The target is the phage XkdN-like tail assembly chaperone protein (TAC) from Megasphaera.

Target sequence: MNLVDALLAADADKITAKQTEDYEVKRLSKLLGVPFILHLQEIKFRRIKELQDMATKRKKGRAPEVDYMELAASCLAEGIANEEFNDPRVLKRFKATTKEDLFTKILTSGEVTKISEKIGDLSGMDKSEEEFEEVKN

Starting nanobody, numbered sequentially like the target: QVQLVESGGGLVQPGGSLRLSCAASGFTFSDYAMNWYRQVPGQGLEWVTSIVFLYFRFYADSVKGRFTVSRDNPKSTVSLQMNSLKPEDTGVYYCMAENEEDKTIKHWGQGTQVTVSS

Predicted structure:
């Protein structure tokens, strides 16, 4: 069976599905008395570029001016699939204007870092294009 | 004490490749955006590429498609793979770490020479 035949026979939904991982925030689970589980998901390439562009101001010949906090918050909001964080009552309770804002208020800095690294791993963002070239060789 | 040490520079013919490395110590590496700058003869410092803690990568137009930046947070290193090198790429390449919460905090390496000539 050649590659084209394999692609035609494959389950397209499985091939195009986002990578996912459930991640428990144990500190919040203990505080709330219920499992606090984030449904982490891959951010697709086109969406990564959109988030990057939104957080960046560019001038020709100069280093881009990046709002690192905006970028991190956007990645959390995109990479965390849980719908319950869009609930206006939850947002109001924690004085948050957006899902992104909520995460910066309920998660510790260490939790944000670890969750962001997991989302990056799911999204293949830690891989270099050089690794893909080595595989081709 | 904060330290950034570049390595991997050298002499290469046009069309060739080099891999630069920058080893960081003395600060929390994951708090910093990592940058490559170059000092081209007769010109000021030129920004080349950046990689932030979430691995978002930024490239100057002059190197896009030829250079690839990467970082290894556990090893506190950033690398620059330079392919299809041109004489215009000749210069001293500097690694620079910029704190993501306070952009006034920057650390610079001492530089490594890259020479591209026939």
């Amino acid at each position: 069976m050649n590659l084209v035949d394999a692609l035609l026979a494959a389950d397209a939904d499985k091939i195009t599905a986002k990578q996912t991982e459930d991640y428990e925030v144990k500190r919040l689970s203990k505080l709330l008395g219920v499992p606090f589980i984030l449904h982490l998901q891959e951010i697709k390439f086109r969406r990564i570029k959109e988030l990057q562009d939104m957080a960046t101001k560019r001038k020709k010949g100069r280093a881009p001016e990046v709002d690192y906090m905006e970028l991190a918050a956007s990645c959390l909001a995109e990479g965390i699939a849980n719908e319950e964080f869009n609930d206006p009552r939850v947002l109001k309770r924690f004085k948050a204007t957006t899902k992104e804002d909520l995460f910066t208020k309920i998660l510790t800095s260490g939790e944000v870092t670890k969750i962001s690294e997991k989302i990056g791993d799911l999204s293949g963002m830690d891989k270099s294009e050089e690794e893909f070239e080595e595989v081709k060789n | 004490q904060v330290q950034l040490v570049e390595s991997g520079g050298g002499l290469v013919q046009p069309g060739g490749s080099l891999r630069l490395s920058c080893a960081a110590s003395g600060f929390t590496f994951s708090d910093y955006a990592m940058n490559w700058y170059r000092q081209v003869p007769g010109q000021g410092l030129e920004w080349v590429t950046s990689i932030v803690f979430l691995y978002f990568r930024f490239y100057a137009d002059s190197v896009k498609g030829r250079f690839t930046v990467s970082r290894d947070n556990p090893k506190s290193t950033v690398s620059l793979q330079m392919n299809s090198l041109k004489p215009e790429d000749t210069g001293v390449y500097y690694c620079m770490a910029e704190n993501e919460e306070d952009k006034t905090i920057k650390h610079w390496g001492q530089g490594t020479q890259v020479t591209v000539s026939s």

All structures described here, and every gain, loss or lack of change in binding, were computed rather than measured.

## Trial 1: Position 55

Replacing Tyr55 with Glu in the nanobody's CDR2 was predicted to impair binding. Glu still lay against target Met125 and Asp126 and added a hydrogen bond to the Asp126 backbone, but binder Arg57 lost its bond to the Met125 backbone. A carboxylate may sit poorly beside acidic Asp126. The starting design remained the current lead.

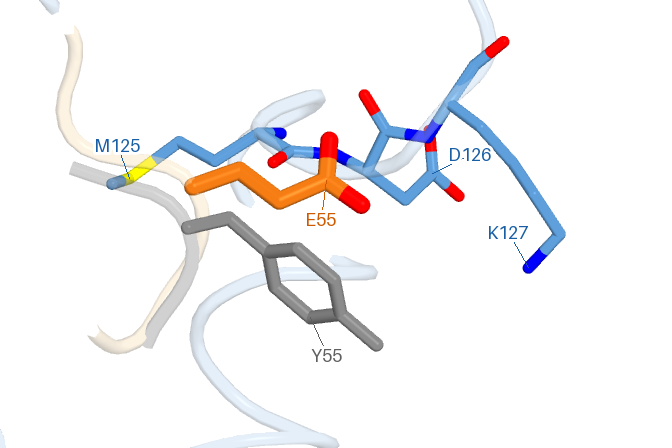
Tyr55 to Glu near Met125 and Asp126, with the old side chain gray, the new one orange and target residues blue. Here and below, any dashes link polar atoms that lie close in one sampled model; the text follows the consensus of the predictions, so the two can differ.

## Trial 2: Positions 52, 56, 57 and 103

Together, Val52 to Glu, Phe56 to Gln and Arg57 to Lys in CDR2 and Lys103 to Arg in CDR3 were strongly disfavored by the calculation. No reliable binding arrangement emerged. Val52 had touched target Tyr68, and Phe56 a largely nonpolar patch including Ile48, Leu71 and Cys75. Polar replacements plausibly suited neither spot, though no single change could be blamed.

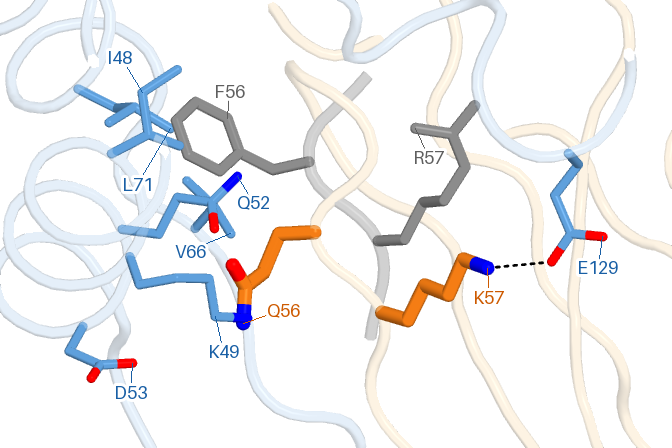
Phe56 to Gln and Arg57 to Lys near target Ile48, Gln52 and Leu71.

## Trial 3: Position 58

Phe58 to Glu, in CDR2, was predicted to destabilize the complex. The ring had covered target Gln52, Thr56, Pro64 and Val66. Glu kept Pro64, hydrogen-bonded to Gln52 and formed a salt bridge with target Arg58, but binder Ala33, Val52 and Glu98 lost contacts with target Tyr68. Those losses may have outweighed the new bonds.

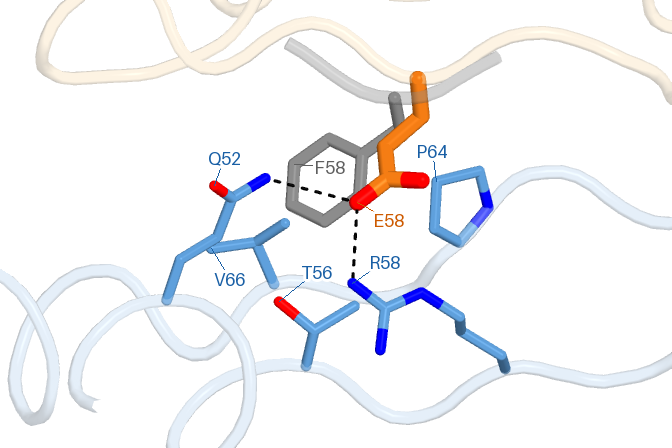
Phe58 to Glu near target Gln52, Arg58 and Pro64.

## Trial 4: Positions 55 and 100

Tyr55 to Leu, paired with Glu100 to Tyr in CDR3, was predicted to improve binding, and this design became the current lead. The nanobody shifted, and Leu55 left target Asp126 for Ile48 and Gly120 while keeping Met125, a good setting for an aliphatic side chain. Tyr100 rested against target Tyr68, as Glu had. Binder Asn73 and Glu101 gained hydrogen bonds to target Glu117 and Ser109, respectively. The two replacements' contributions could not be separated.

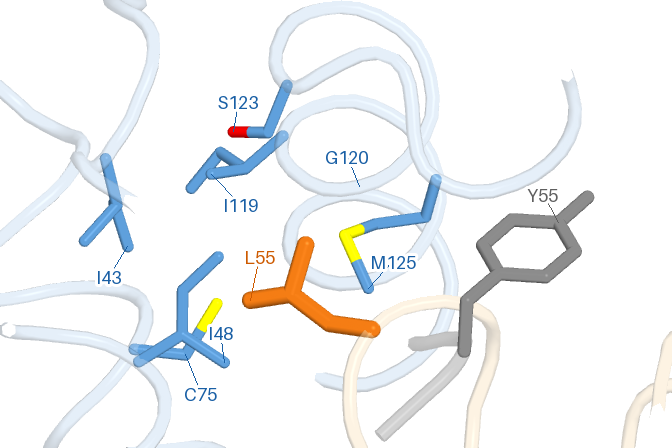
Tyr55 to Leu near target Ile48, Gly120 and Met125, with the old binder laid onto the new pose.

## Trial 5: Position 57

Arg57 to Gln left predicted binding essentially unchanged, and the current lead stayed. Gln gave up Arg's contacts with target Met125 but retained the hydrogen bond from its own backbone to target Gln52. That bond needs no particular side chain, which may explain the tolerance.

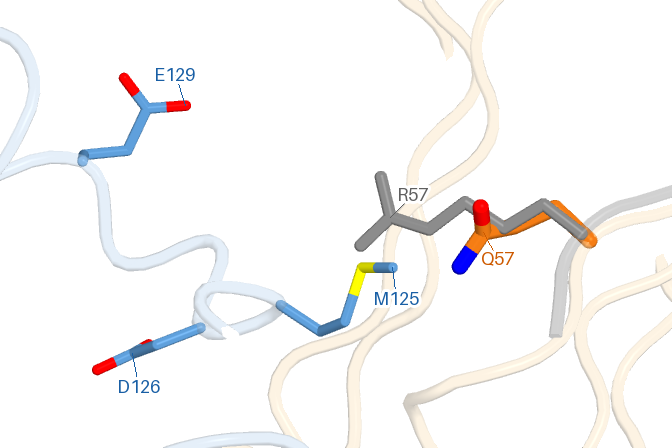
Arg57 to Gln near target Met125 and Asp126.

## Trial 6: Positions 55 and 101

Leu55 to Tyr with Glu101 to Asp in CDR3 was computed to be neutral and was not kept. Tyr55 lost target Ile48 but reached Glu117 and Asp126 and hydrogen-bonded to Asp121. The shorter Asp101 lost the bond to target Ser109. Gains and losses may have canceled.

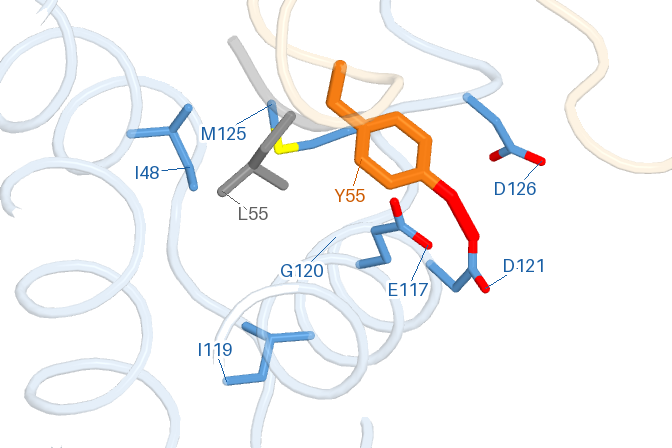
Leu55 to Tyr near target Ile48, Asp121 and Met125.

## Trial 7: Position 58

The calculation neither favored nor disfavored Phe58 to Leu, so Phe stayed. Leu held on to target Gln52 and Pro64 while releasing Thr56 and Val66, suggesting that the ring's extra reach added little.

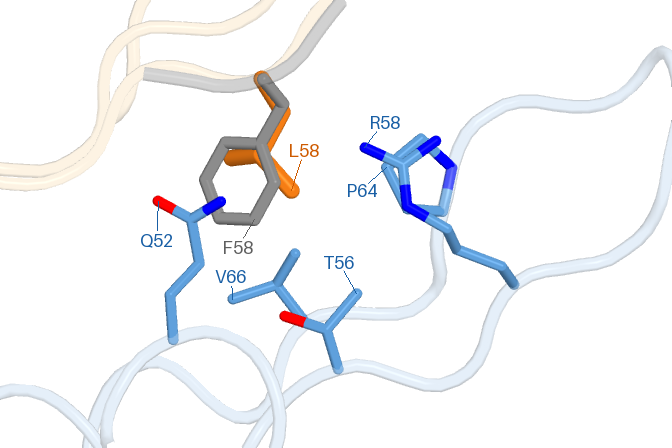
Phe58 to Leu near target Gln52, Thr56, Pro64 and Val66.

## Trial 8: Positions 33 and 56

Ala33 to Leu in CDR1, combined with Phe56 to Leu, was predicted to impair binding severely. Leu33 lost Ala's steady contact with target Tyr68, and Leu56 kept target Gln52 and Leu71 but not Ile48 or Cys75. The nanobody moved, breaking binder Arg57's backbone bond to Gln52. Too much bulk at 33, too little at 56, or both could have been responsible.

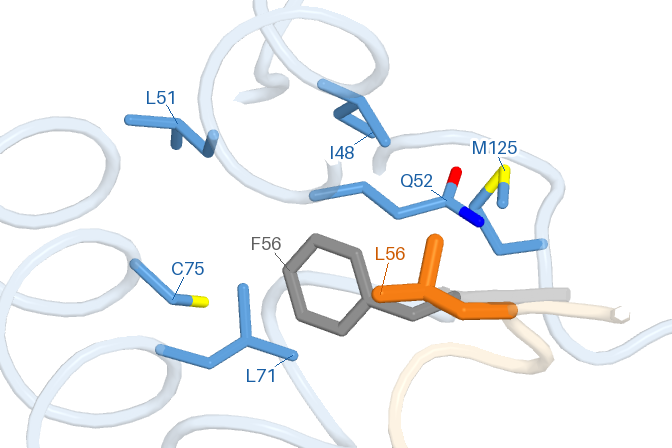
Phe56 to Leu near target Ile48, Leu71 and Cys75.

## Trial 9: Positions 55 and 59

Making Leu55 to Ile and Tyr59 to Gln in CDR2 had no appreciable effect on predicted binding, and neither was retained. Ile preserved Leu's nonpolar contacts and added target Ser123, as might be expected of a conservative replacement. Gln59 gained a backbone hydrogen bond to target Arg58, while binder Glu101 lost its bond to target Ser109.

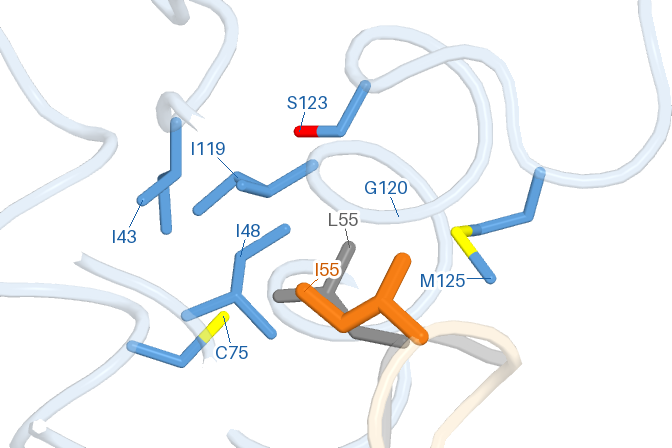
Leu55 to Ile near target Ile48, Ser123 and Met125.

## Trial 10: Positions 54, 56, 57 and 100

Leu54 to Ala, Phe56 to Trp, Arg57 to Ser and Tyr100 to Asp were jointly computed to be highly unfavorable. The complex could not be modelled with confidence. The set removed side chains that had touched target Gly120, Met125 and Tyr68, and Trp may have crowded Phe56's patch, but the cause remained unresolved.

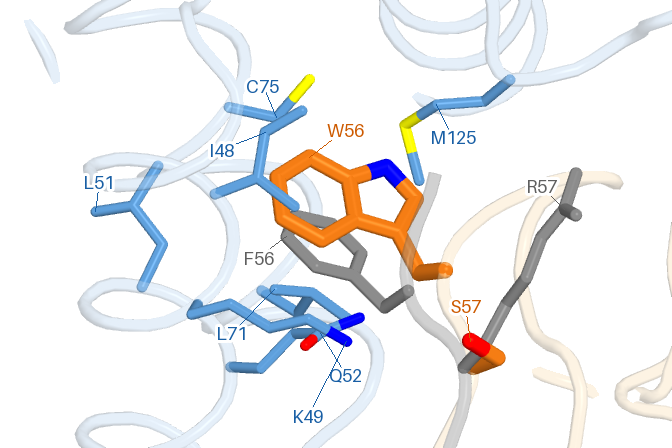
Phe56 to Trp and Arg57 to Ser near target Ile48, Gln52 and Met125.

## Trial 11: Positions 30, 54, 58 and 101

Ser30 to Ile in CDR1, with Leu54 to Ser, Phe58 to Glu and Glu101 to Tyr, was predicted to stabilize the complex. All four entered the current lead.

Ile30 only grazed the target. Ser54 exchanged Leu's contacts with target Gly120 and Met125 for a hydrogen bond to Glu117. Tyr101 lay against target Met69 and Ser109 and bonded to Thr113. Glu58 again engaged target Gln52 and Arg58, despite nearby target Asp53, and binder Arg57 gained a salt bridge with target Asp126. Unlike in trial 3, the Tyr68 contacts survived, so Glu58's effect may depend on context, or the other replacements may have compensated for it.

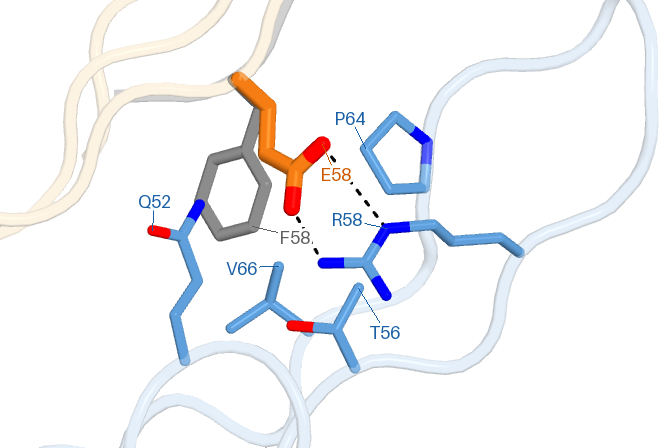
Phe58 to Glu near target Gln52, Arg58 and Pro64.

## Trial 12: Position 53

Phe53 to Asp, in CDR2, was predicted to destabilize the complex greatly. The ring had spanned target Tyr68, Ala72, Thr113 and Ser116, whereas Asp touched only Tyr68. Binder Ser54 and Arg57 also lost hydrogen bonds to target Glu117 and Gln52, respectively. A broad nonpolar side chain here probably helped seat the whole loop.

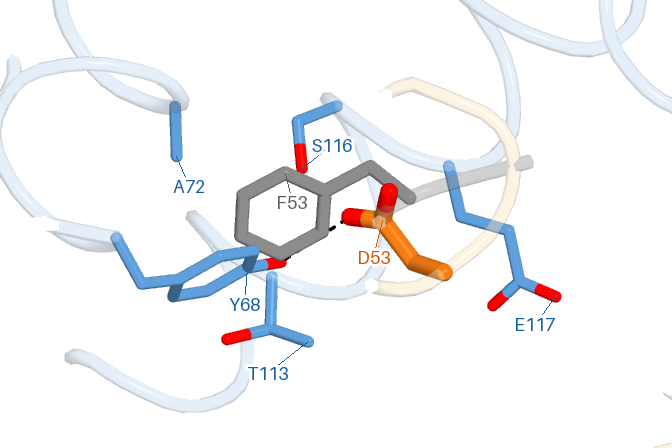
Phe53 to Asp near target Tyr68, Ala72 and Ser116.

## Trial 13: Positions 30, 55, 58 and 98

The calculation strongly disfavored the combination of Ile30 to Asp, Leu55 to Tyr, Glu58 to His and, in CDR3, Glu98 to Phe. Asp30 made no lasting contact, and Tyr55 traded target Ile48 for Ser116. His58 hydrogen-bonded to target Gln52 and Thr56 but lacked the salt bridge, while Phe98 could not reproduce Glu's hydrogen bond to target Tyr68. Since Tyr55 had been tolerated in trial 6, the other replacements were likelier causes.

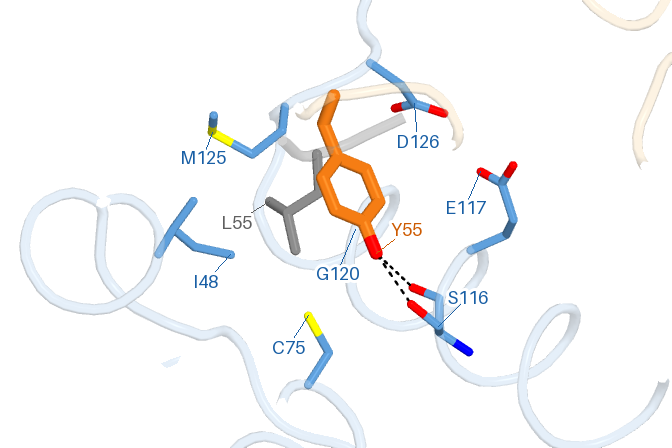
Leu55 to Tyr near target Ile48, Ser116 and Met125.

## Trial 14: Positions 30, 54, 56 and 57

Ile30 to Pro, Ser54 to Thr, Phe56 to Ser and Arg57 to Ile were together predicted to impair binding. Pro30 remained peripheral, and Thr54 bonded to the backbone of target Glu117. Ser56 hydrogen-bonded to target Gln52 but abandoned Ile48 and Leu71, and Ile57 kept target Met125 without any of Arg's polar bonds. Uncovering the nonpolar patch may have been part of the cost.

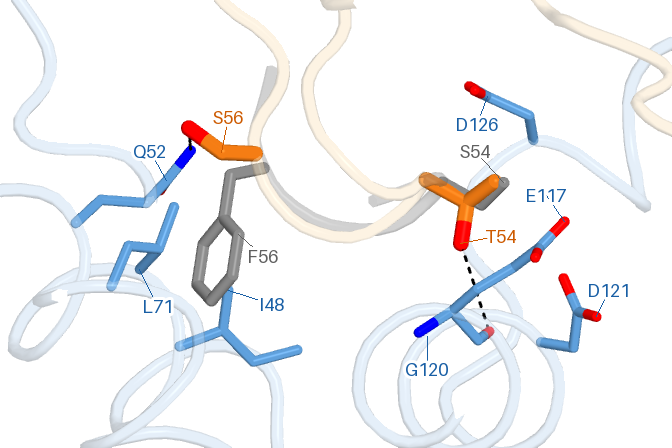
Ser54 to Thr and Phe56 to Ser near target Ile48, Gln52, Leu71 and Glu117.

## Trial 15: Position 101

Tyr101 to Glu was favored by the calculation and became part of the current lead. Glu surrendered Tyr's contacts with target Met69 and Thr113 but hydrogen-bonded to Ser109 and the Gly110 backbone, where a carboxylate plausibly fitted better. Binder Asp31 also gained a salt bridge with target Lys114. This reversal suggested that trial 11 had gained despite Tyr101.

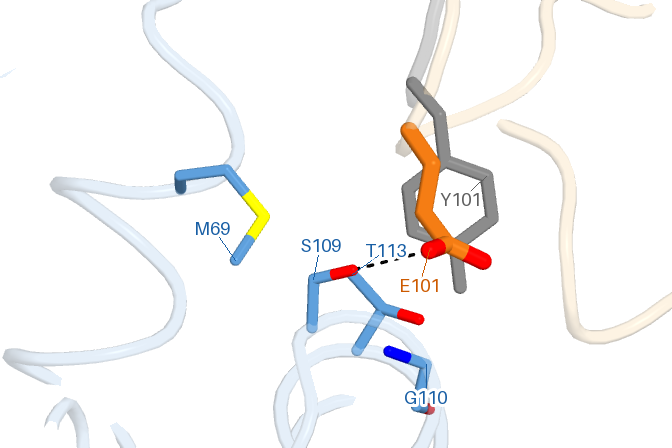
Tyr101 to Glu near target Ser109, Gly110 and Thr113.

## Trial 16: Positions 28, 30, 53 and 98

Thr28 to Ile and Ile30 to Val in CDR1, alongside Phe53 to Ile and Glu98 to Lys, were computed to be very unfavorable. Ile28 made no stable contact, and Val30 touched target Thr113 instead of Glu117. Ile53 retained only target Ser116 from Phe's wide footprint, and Lys98 lost the bond to target Tyr68. These last losses echoed trials 12 and 13, although neither was isolated here.

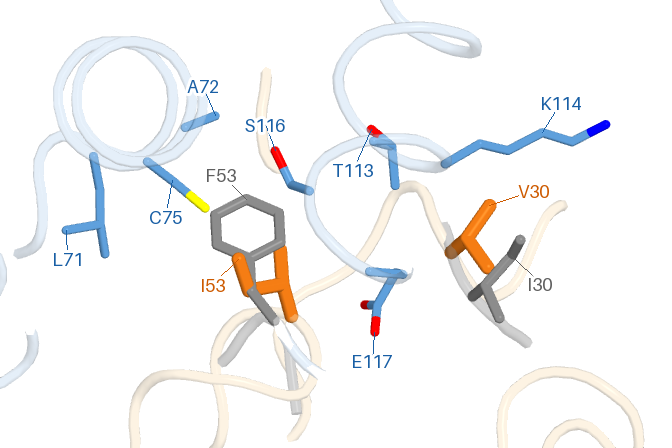
Phe53 to Ile and Ile30 to Val near target Ala72, Thr113, Ser116 and Glu117.

## Trial 17: Position 54

Ser54 to Gly was predicted to impair binding sharply. Gly lost the hydrogen bond to target Glu117 and the contact with Asp121. Salt bridges from binder Asp31 to target Lys114 and from framework Arg71 to target Glu117 also disappeared. Removing the side chain may have loosened the loop as well as costing a bond.

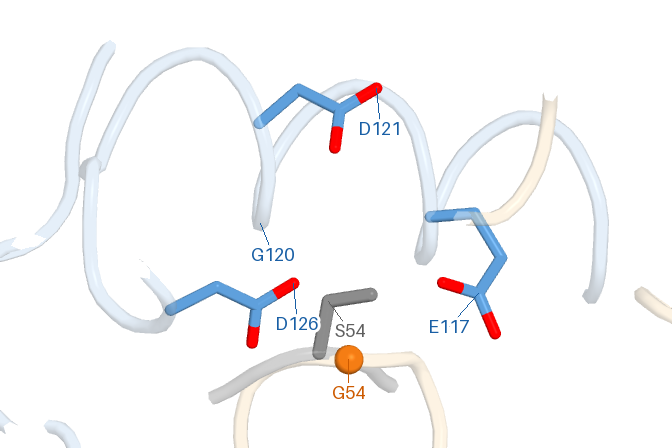
Ser54 to Gly near target Glu117 and Asp121.

## Trial 18: Position 99

Asn99 to Tyr, in CDR3, was computed to make little difference and was not adopted. Both side chains merely brushed target Tyr68, so the larger ring apparently found nothing useful to cover.

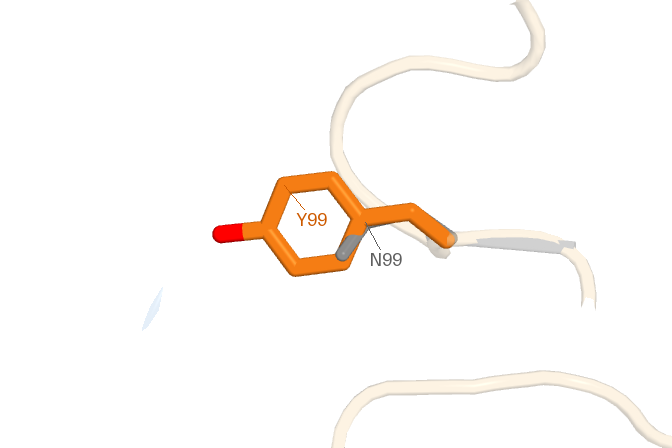
Asn99 to Tyr, with no target residue close enough to be drawn.

## What the predictions favored

The best design came from trial 15. It carried Ile30, Ser54, Leu55, Glu58 and Tyr100, and was predicted to bind far better than the starting nanobody.

Final sequence: QVQLVESGGGLVQPGGSLRLSCAASGFTFIDYAMNWYRQVPGQGLEWVTSIVFSLFREYADSVKGRFTVSRDNPKSTVSLQMNSLKPEDTGVYYCMAENYEDKTIKHWGQGTQVTVSS

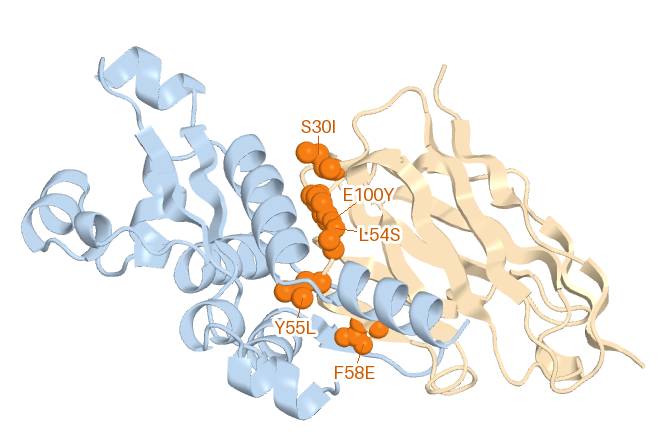
The final complex, with the target pale blue, the binder pale orange and side chains that differ from the start as orange spheres.

The predictions favored a nonpolar core in the binder's CDR2: Phe53 across the target surface from Tyr68 to Ser116, Phe56 against Ile48, Leu71 and Cys75, and Leu55 beside Met125, where Ile or Tyr was also tolerated. Around it they favored hydrogen-bonding side chains, with Ser54 facing target Glu117, Glu98 facing Tyr68 and Glu101 facing Ser109 and Gly110. Binder Ala33 and Tyr100 helped cover Tyr68. Positions 57, 58 and 99 allowed some variation, and Glu58's salt bridge was no guarantee of a gain.

The clearest things to avoid were Asp at 53, Gly at 54 and Glu at 55. Every design that replaced Phe56 or Glu98 was also disfavored, though always with other replacements present.